Designing a minibinder against a DUF559 protein

The target is a DUF559 domain-containing protein from a Caulobacteraceae bacterium, possibly one domain of a longer chain.

Target sequence: MKLKSLSPTKRFELLWKNMNGQELIKEHRFHPTRKWRVDFWHSSGVAIEIEGGVWTGGRHTRGKGFIADMEKYNALAEMGILVFRIPAHQINLQWLAPIHDTVQRGGSMSYLKLLKRIEDASV

The site lies mostly near its N-terminus, where a loop bearing Leu3 to Leu6 leads into a helix displaying Lys10, Arg11, Leu14, Leu15, Lys17, Asn18 and Met19. Asn20, Asn92 and Leu93 complete the surface. The binder has 89 residues and approaches with helices 3 and 4 and the loop between them.

Starting binder: MFKEAKKELKENGFSDKQVEKAIKRLYKLYKSLGGSTDPKEIEQMMGIFAKVVVQIVNAADDDDDNDVVNGFLAEIAKAAFLQYQAALQ

Co-folded model of the target and the binder:
């Protein structure tokens, strides 16, 4: 088997599993009205994005896609979601360890407090 | 020797020749990570490494080559090794 035959997403999943990472939700929609998705999600308010195509005219290098990404990441920040971005060719322990540590420490306190206030207000 | 690792590989479709080759490569990897000479730790960690090999093979979409690429195998095996060592403390 060659490394090129495994997608970045599959490589991330295998490495995360072998780090004893907590379960993640794939292709999670985090926004109540917009169709934005993050590649991986942990319910403590941690989002993970695997980035590819930077030099080939992908969405991060063109104006329209670039602006749309700004809106998405500003929305994540407003919701208190911690966002980690990994280059598709850097699926390794060095890049994943800080994310793993963040999840193990309980994720985003700001996000969890926001959810709690919303839940309490609806009672 | 290496009972759990051989069992895992054979149960997942590796031929006897493939098992022998994989065991040699996995044991070299174990030593390069600083694994101890304790027979119980060797047996346990080699079994874990065999499961990593199977995970990689089962995740592959490409059927060009059944051999595990050393670079990615080494990264995942290192993650599993570090988790095992942390659990011993």
């Amino acid at each position: 088997m060659k490394l090129k035959s495994l997608s970045p997403t599959k490589r991330f999943e295998l490495l995360w599993k072998n780090m004893n990472g907590q379960e993640l939700i794939k292709e999670h929609r985090f926004h109540p009205t917009r169709k934005w998705r993050v590649d991986f999600w942990h319910s403590s308010g941690v989002a993970i994005e695997i980035e590819g195509g930077v030099w080939t005219g992908g969405r991060h290098t063109r104006g329209k896609g670039f602006i749309a990404d700004m809106e998405k990441y500003n929305a994540l920040a407003e919701m208190g979601i911690l966002v980690f971005r990994i280059p598709a060719h850097q699926i390794n322990l060095q890049w994943l360890a800080p994310i793993h540590d963040t999840v193990q420490r309980g994720g985003s306190m700001s996000y969890l407090k926001l959810l709690k206030r919303i839940e309490d207000a609806s009672v | 020797m290496f009972k759990e690792a051989k069992k895992e590989l054979k149960e997942n479709g590796f031929s006897d020749k493939q098992v022998e080759k994989a065991i040699k490569r996995l044991y070299k990897l174990y030593k390069s990570l600083g694994g101890s000479t304790d027979p119980k730790e060797i047996e346990q960690m080699m079994g874990i490494f065999a499961k990593v090999v199977v995970q990689i093979v089962n995740a592959a979409d490409d059927d060009d080559d059944n051999d595990v690429v050393n670079g990615f195998l080494a990264e995942i095996a290192k993650a599993a090794f570090l988790q095992y060592q942390a659990a011993l403390q």

All structures and binding effects here are computed, not measured. Each step alters the best design so far and is compared with it.

What does Phe72→Asn do in the binder's helix 4? The variant is predicted to bind far worse. Phe72 rests against the target's Arg11, whereas the asparagine version cannot be placed reliably on the target. A small, neutral amide may offer too little in exchange for the ring.

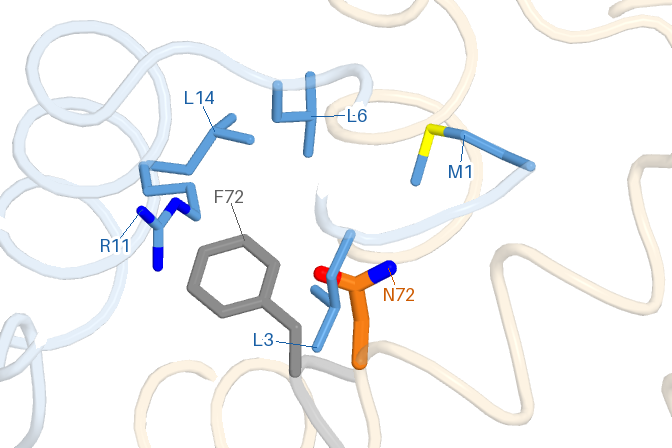
Phe72→Asn overlaid on the earlier pose near target Leu6, Arg11 and Leu14, with the old side chain gray, the new one orange and target residues blue. These views use one predicted model apiece and draw its polar contacts as dashes; only those that persist from model to model count as bonds in the text.

How about Phe72→Asp? This is a much poorer predicted binder too. Aspartate could in principle pair with the target's Arg11, but no dependable complex emerges in this design, so Phe72 stays.

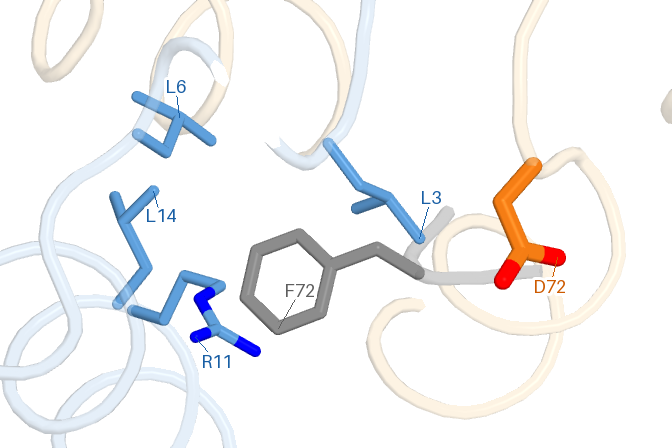
Phe72→Asp overlaid on the earlier pose, with target Leu6, Arg11 and Leu14.

What happens with Gln55→Glu in helix 3? Predicted binding is about the same. Glutamine hydrogen-bonds to the target's Asn18, while glutamate lies against its Leu14 and forms a salt bridge with its Lys17. The trade appears even, and Gln55 is retained.

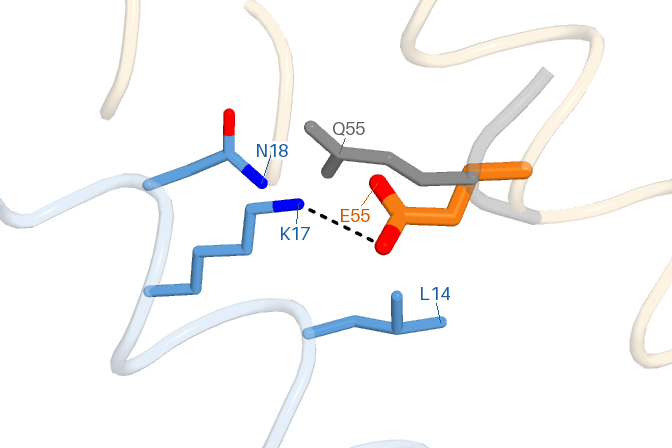
Gln55→Glu beside target Leu14, Lys17 and Asn18.

How do the loop substitutions Ala60→Ser and Val69→Asn fare together? The pair is predicted to bind better, and both are carried forward. Ala60 leans on the target's Met1, whereas serine grazes its Ser5 and Leu6. Val69 has no lasting partner, and asparagine just reaches the target's Leu3. Polar side chains may suit this loop, but such faint contacts do not explain the gain or show which substitution supplies it.

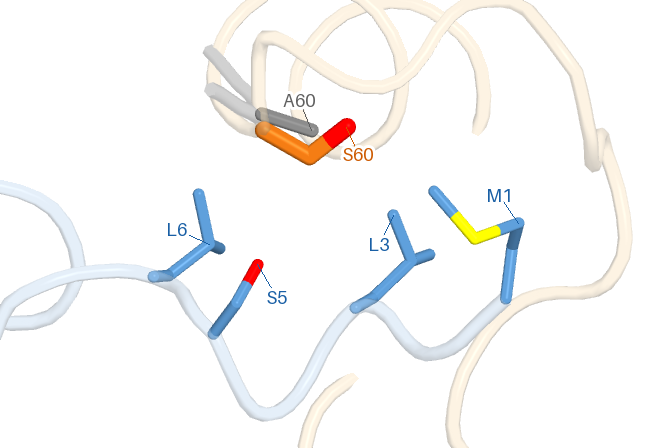
Ala60→Ser with target Met1, Leu3, Ser5 and Leu6.

Does Val57→Arg in helix 3 make a difference? Predicted binding is essentially unchanged. Valine only brushes the target's Leu3 and arginine finds no regular partner, so little seems to be at stake. Val57 remains.

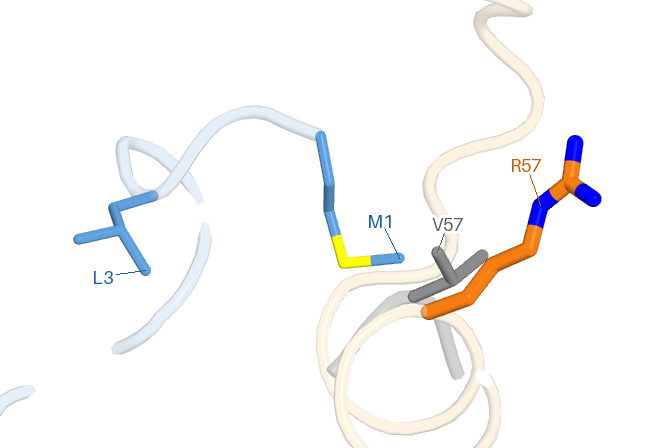
Val57→Arg near target Met1 and Leu3.

What comes of Glu75→Tyr with Ala79→Lys in helix 4? The result is a far poorer predicted binder. Glu75 lies against the target's Leu15, Asn92 and Leu93 and hydrogen-bonds to the Leu93 backbone, while Ala79 nestles against the target's Asn18 and Leu93. The variant has no trustworthy placement. Either larger side chain could crowd this patch.

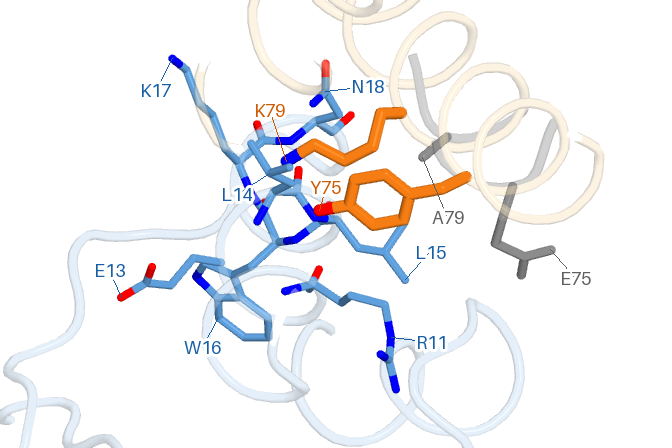
Glu75→Tyr and Ala79→Lys overlaid on the earlier pose, with target Leu14, Leu15 and Asn18.

And Phe72→Gln combined with Glu75→Val? This design is predicted to bind much worse. By now Phe72 covers the target's Leu6 and Leu14 as well as Arg11. Glutamine gives up that ring, and valine cannot make a side-chain hydrogen bond to the target's Leu93 backbone. Either loss might be why the model settles on no clear binding mode.

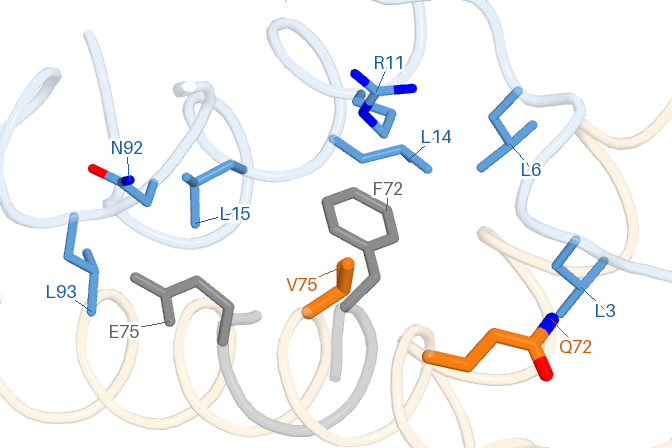
Phe72→Gln and Glu75→Val overlaid on the earlier pose, with target Leu6, Arg11, Leu15 and Leu93.

What is the effect of Asn66→Lys in the loop and Gly71→Asp in helix 4? Together they give a better predicted binder, and both join the best design so far. Neither position touches the target consistently before or after, so contacts leave the gain unexplained. Replacing a flexible glycine might steady the start of the helix, though neither substitution is tested alone.

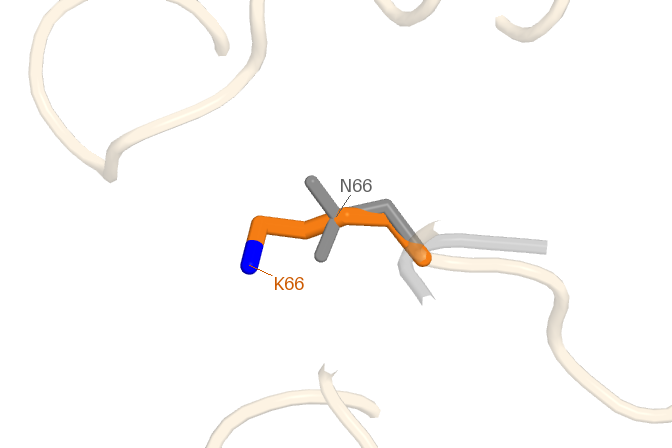
Asn66→Lys, with no target residue close enough to be drawn.

How does the binder respond to Phe72→Lys? It is predicted to bind far worse. The ring that meets the target's Leu6, Arg11 and Leu14 is gone, and the variant's position becomes uncertain. A positive charge beside that arginine is a plausible cause.

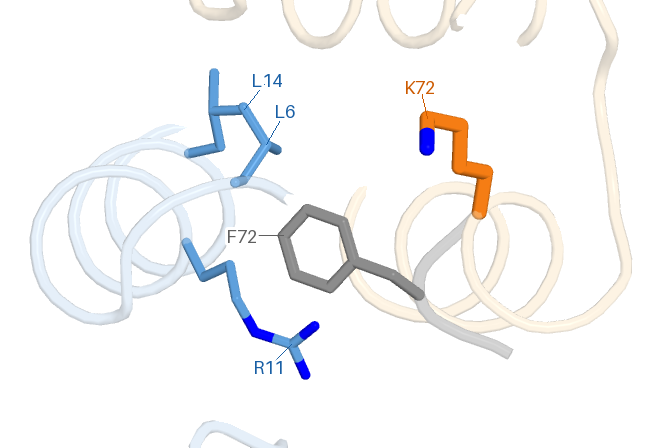
Phe72→Lys overlaid on the earlier pose, with target Leu6, Arg11 and Leu14.

What about Phe72→Arg? It too makes a much poorer predicted binder, with no credible docking. Arginine has a flat end that can stack like a ring, but like lysine it would bring positive charge up to the target's Arg11.

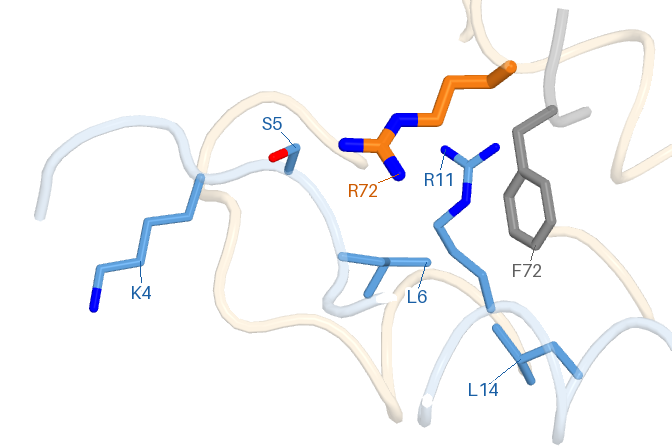
Phe72→Arg overlaid on the earlier pose, with target Ser5, Leu6, Arg11 and Leu14.

Where do Val52→Ile and Ile56→Ser in helix 3 lead? The combination is predicted to bind far worse. Ile52 presses on the target's Asn18, which valine only skims, and Ser56, like the isoleucine before it, lightly touches the target's Leu6 and Leu14. Elsewhere, the binder's Gln55 gains the target's Leu14, while Phe72 leaves Leu6 and Leu14 for Leu15. Either substitution may have disturbed the packing around these leucines.

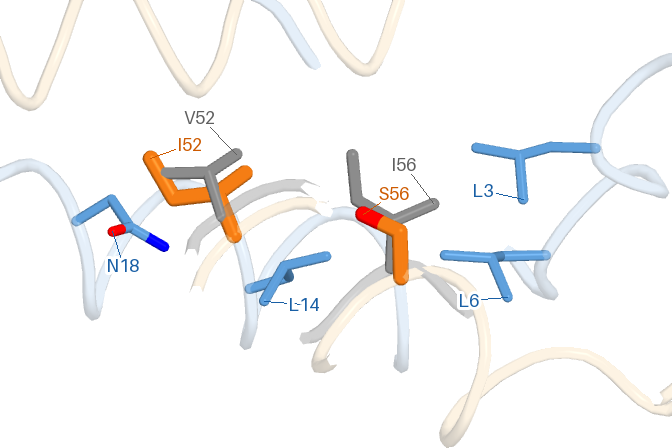
Val52→Ile and Ile56→Ser with target Leu3, Leu6, Leu14 and Asn18.

What follows from Asp62→Leu in the loop plus Ala79→Asn? A far poorer predicted binder results. Asp62 only just reaches the target's Lys4, whereas Ala79 sits snugly against its Asn18 and Leu93. No convincing complex forms. Crowding at position 79 is a reasonable suspect, but the lost negative charge could also matter.

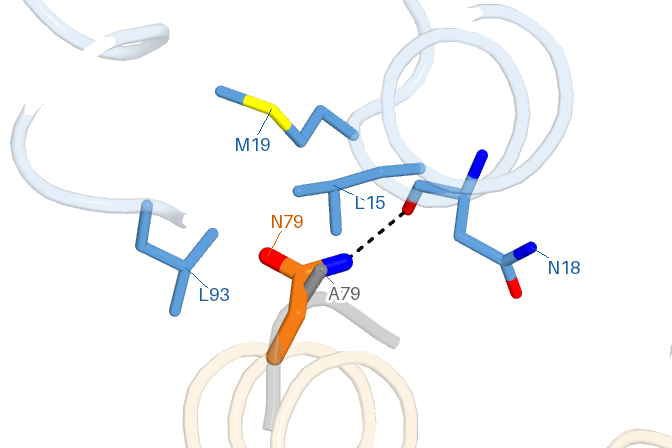
Ala79→Asn overlaid on the earlier pose, with target Leu15, Asn18, Met19 and Leu93.

How do Ile76→Leu and Ala80→Leu play out in helix 4? They yield a design predicted to bind much worse. Leu76 keeps isoleucine's partners, the target's Leu14, Leu15 and Asn18. Leu80 bears on that same Asn18, which alanine merely brushes, but the binder's Ala79 loses its contact with it. Extra bulk or altered branching may nudge the helix out of place.

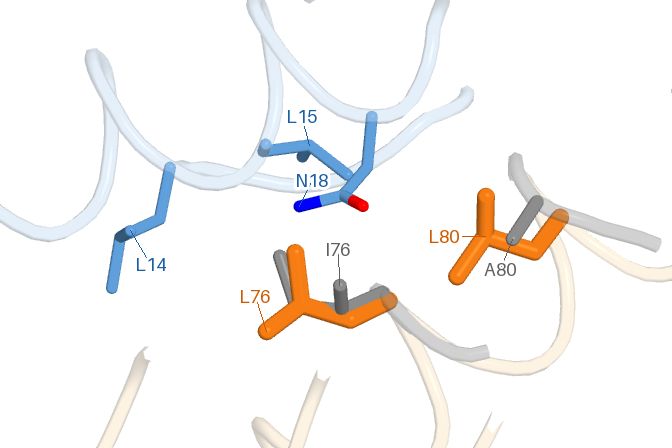
Ile76→Leu and Ala80→Leu with target Leu14, Leu15 and Asn18.

What does Phe72→Asp do in the design as it now stands? It is predicted to bind better and is carried forward. Where the ring lay on the target's Leu6, Arg11 and Leu14, aspartate fits against Ser5 and Leu6, hydrogen-bonds to the Leu6 backbone and forms a salt bridge with Arg11. Helix 3 also gains contacts: Gln55 with the target's Leu14 and Lys17, and Ile56 with its Leu6.

This same substitution made the starting design a far poorer predicted binder. The designs differ only by Ser60, Lys66, Asn69 and Asp71, so some of these presumably let aspartate reach its partners. A substitution's value can depend on its neighbors.

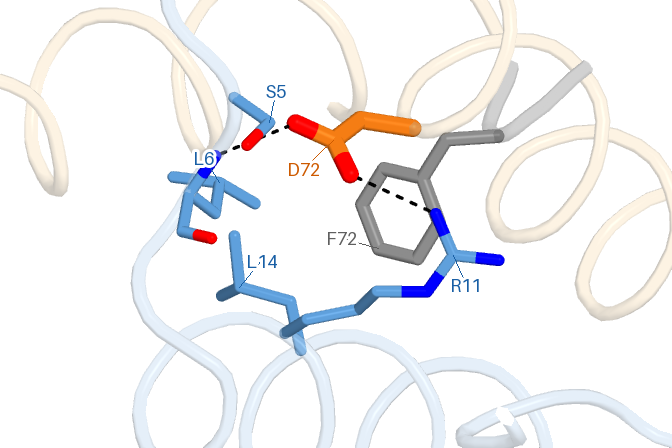
Phe72→Asp with target Ser5, Leu6, Arg11 and Leu14.

How does Asp72→Lys fare alongside Ala79→Asp? This variant is predicted to bind far worse and has no well-defined place on the target. Lysine reverses the charge facing the target's Arg11, while aspartate puts a charge where alanine meets its Asn18 and Leu93. Either could be responsible.

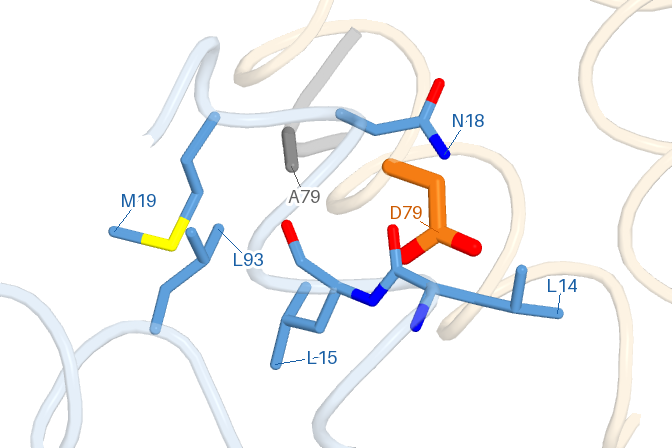
Ala79→Asp overlaid on the earlier pose, with target Leu15, Asn18, Met19 and Leu93.

And Ala79→Asp by itself? It is also a far poorer predicted binder, again without a reliable complex, so this substitution is damaging on its own. The space by the target's Asn18 and Leu93 probably suits a small nonpolar group, which fits the earlier results with lysine and asparagine.

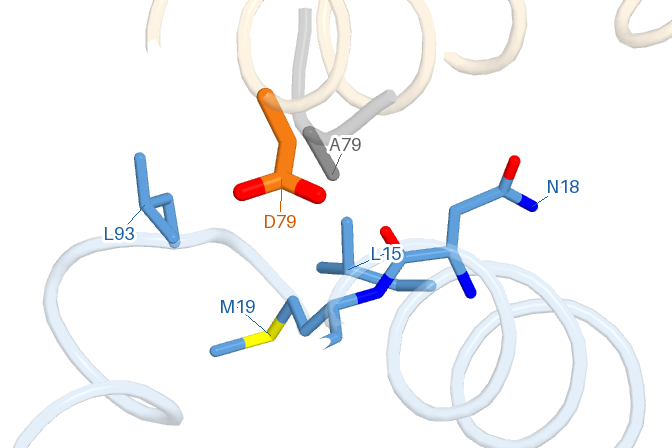
Ala79→Asp alone, with target Leu15, Asn18, Met19 and Leu93.

What happens with Ala59→Asn in helix 3 and Gln83→Asp in helix 4? The pair is predicted to bind much worse. Ala59 rests on the target's Lys10, and Gln83 lies along its Met19 and Asn20, hydrogen-bonding to Asn20 and the Met19 backbone. The variant cannot be positioned with confidence. Aspartate is shorter than glutamine and normally cannot donate a hydrogen bond, while asparagine may crowd the lysine. Their effects cannot be separated here.

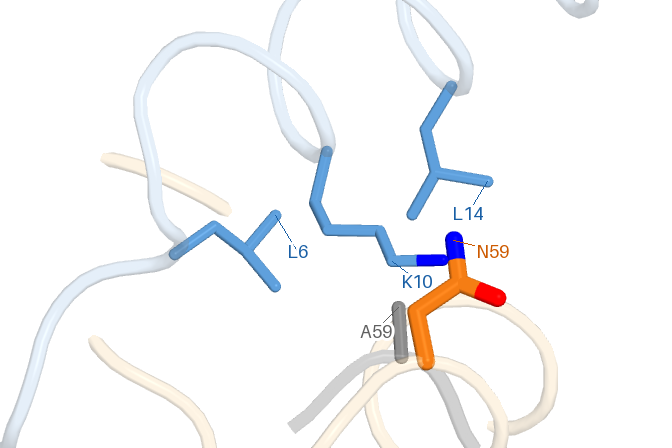
Ala59→Asn overlaid on the earlier pose, with target Leu6, Lys10 and Leu14.

The best design overall carries Ala60→Ser, Asn66→Lys, Val69→Asn, Gly71→Asp and Phe72→Asp. It is predicted to bind far better than the start, and its interface is modelled with confidence.

Final binder: MFKEAKKELKENGFSDKQVEKAIKRLYKLYKSLGGSTDPKEIEQMMGIFAKVVVQIVNASDDDDDKDVNNDDLAEIAKAAFLQYQAALQ

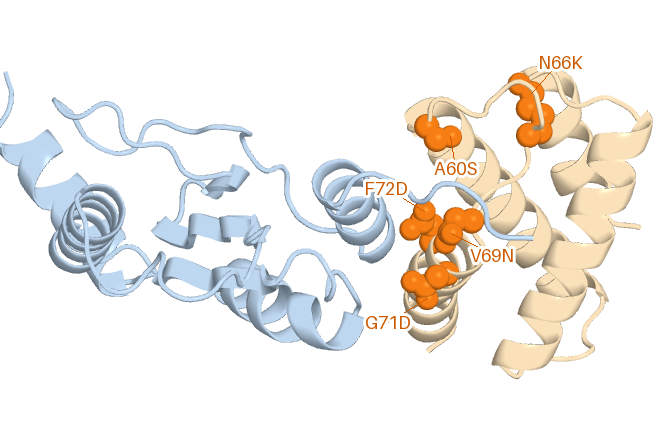
The final complex, with the target pale blue, the binder pale orange and side chains that differ from the start as orange spheres.

The predictions favor a binder that meets the target's N-terminal stretch with acidic side chains. In the final model, binder Asp71 and Asp72 both pair with target Arg11, Asp72 also bonds to the target's Leu6 backbone, and binder Asp61 pairs with target Lys4. Aspartate at 72 is favored only after the nearby substitutions. Otherwise phenylalanine is preferred, and lysine, arginine and neutral amides are best avoided.

The rest of the site appears to want a close fit. Binder Ile56 and Ile76 supply nonpolar packing against the target's leucines, and small alanines at 59, 79 and 80 sit against target Lys10, Asn18 and Leu93. Long polar side chains make the hydrogen bonds: Glu75 to the target's Leu93 backbone, Gln83 to its Met19 and Asn20, and Gln55 to its Asn18, although glutamate is predicted to do about as well at 55. Much of this evidence comes from paired substitutions, but the predictions favor preserving these shapes and, most clearly, keeping aspartate out of position 79.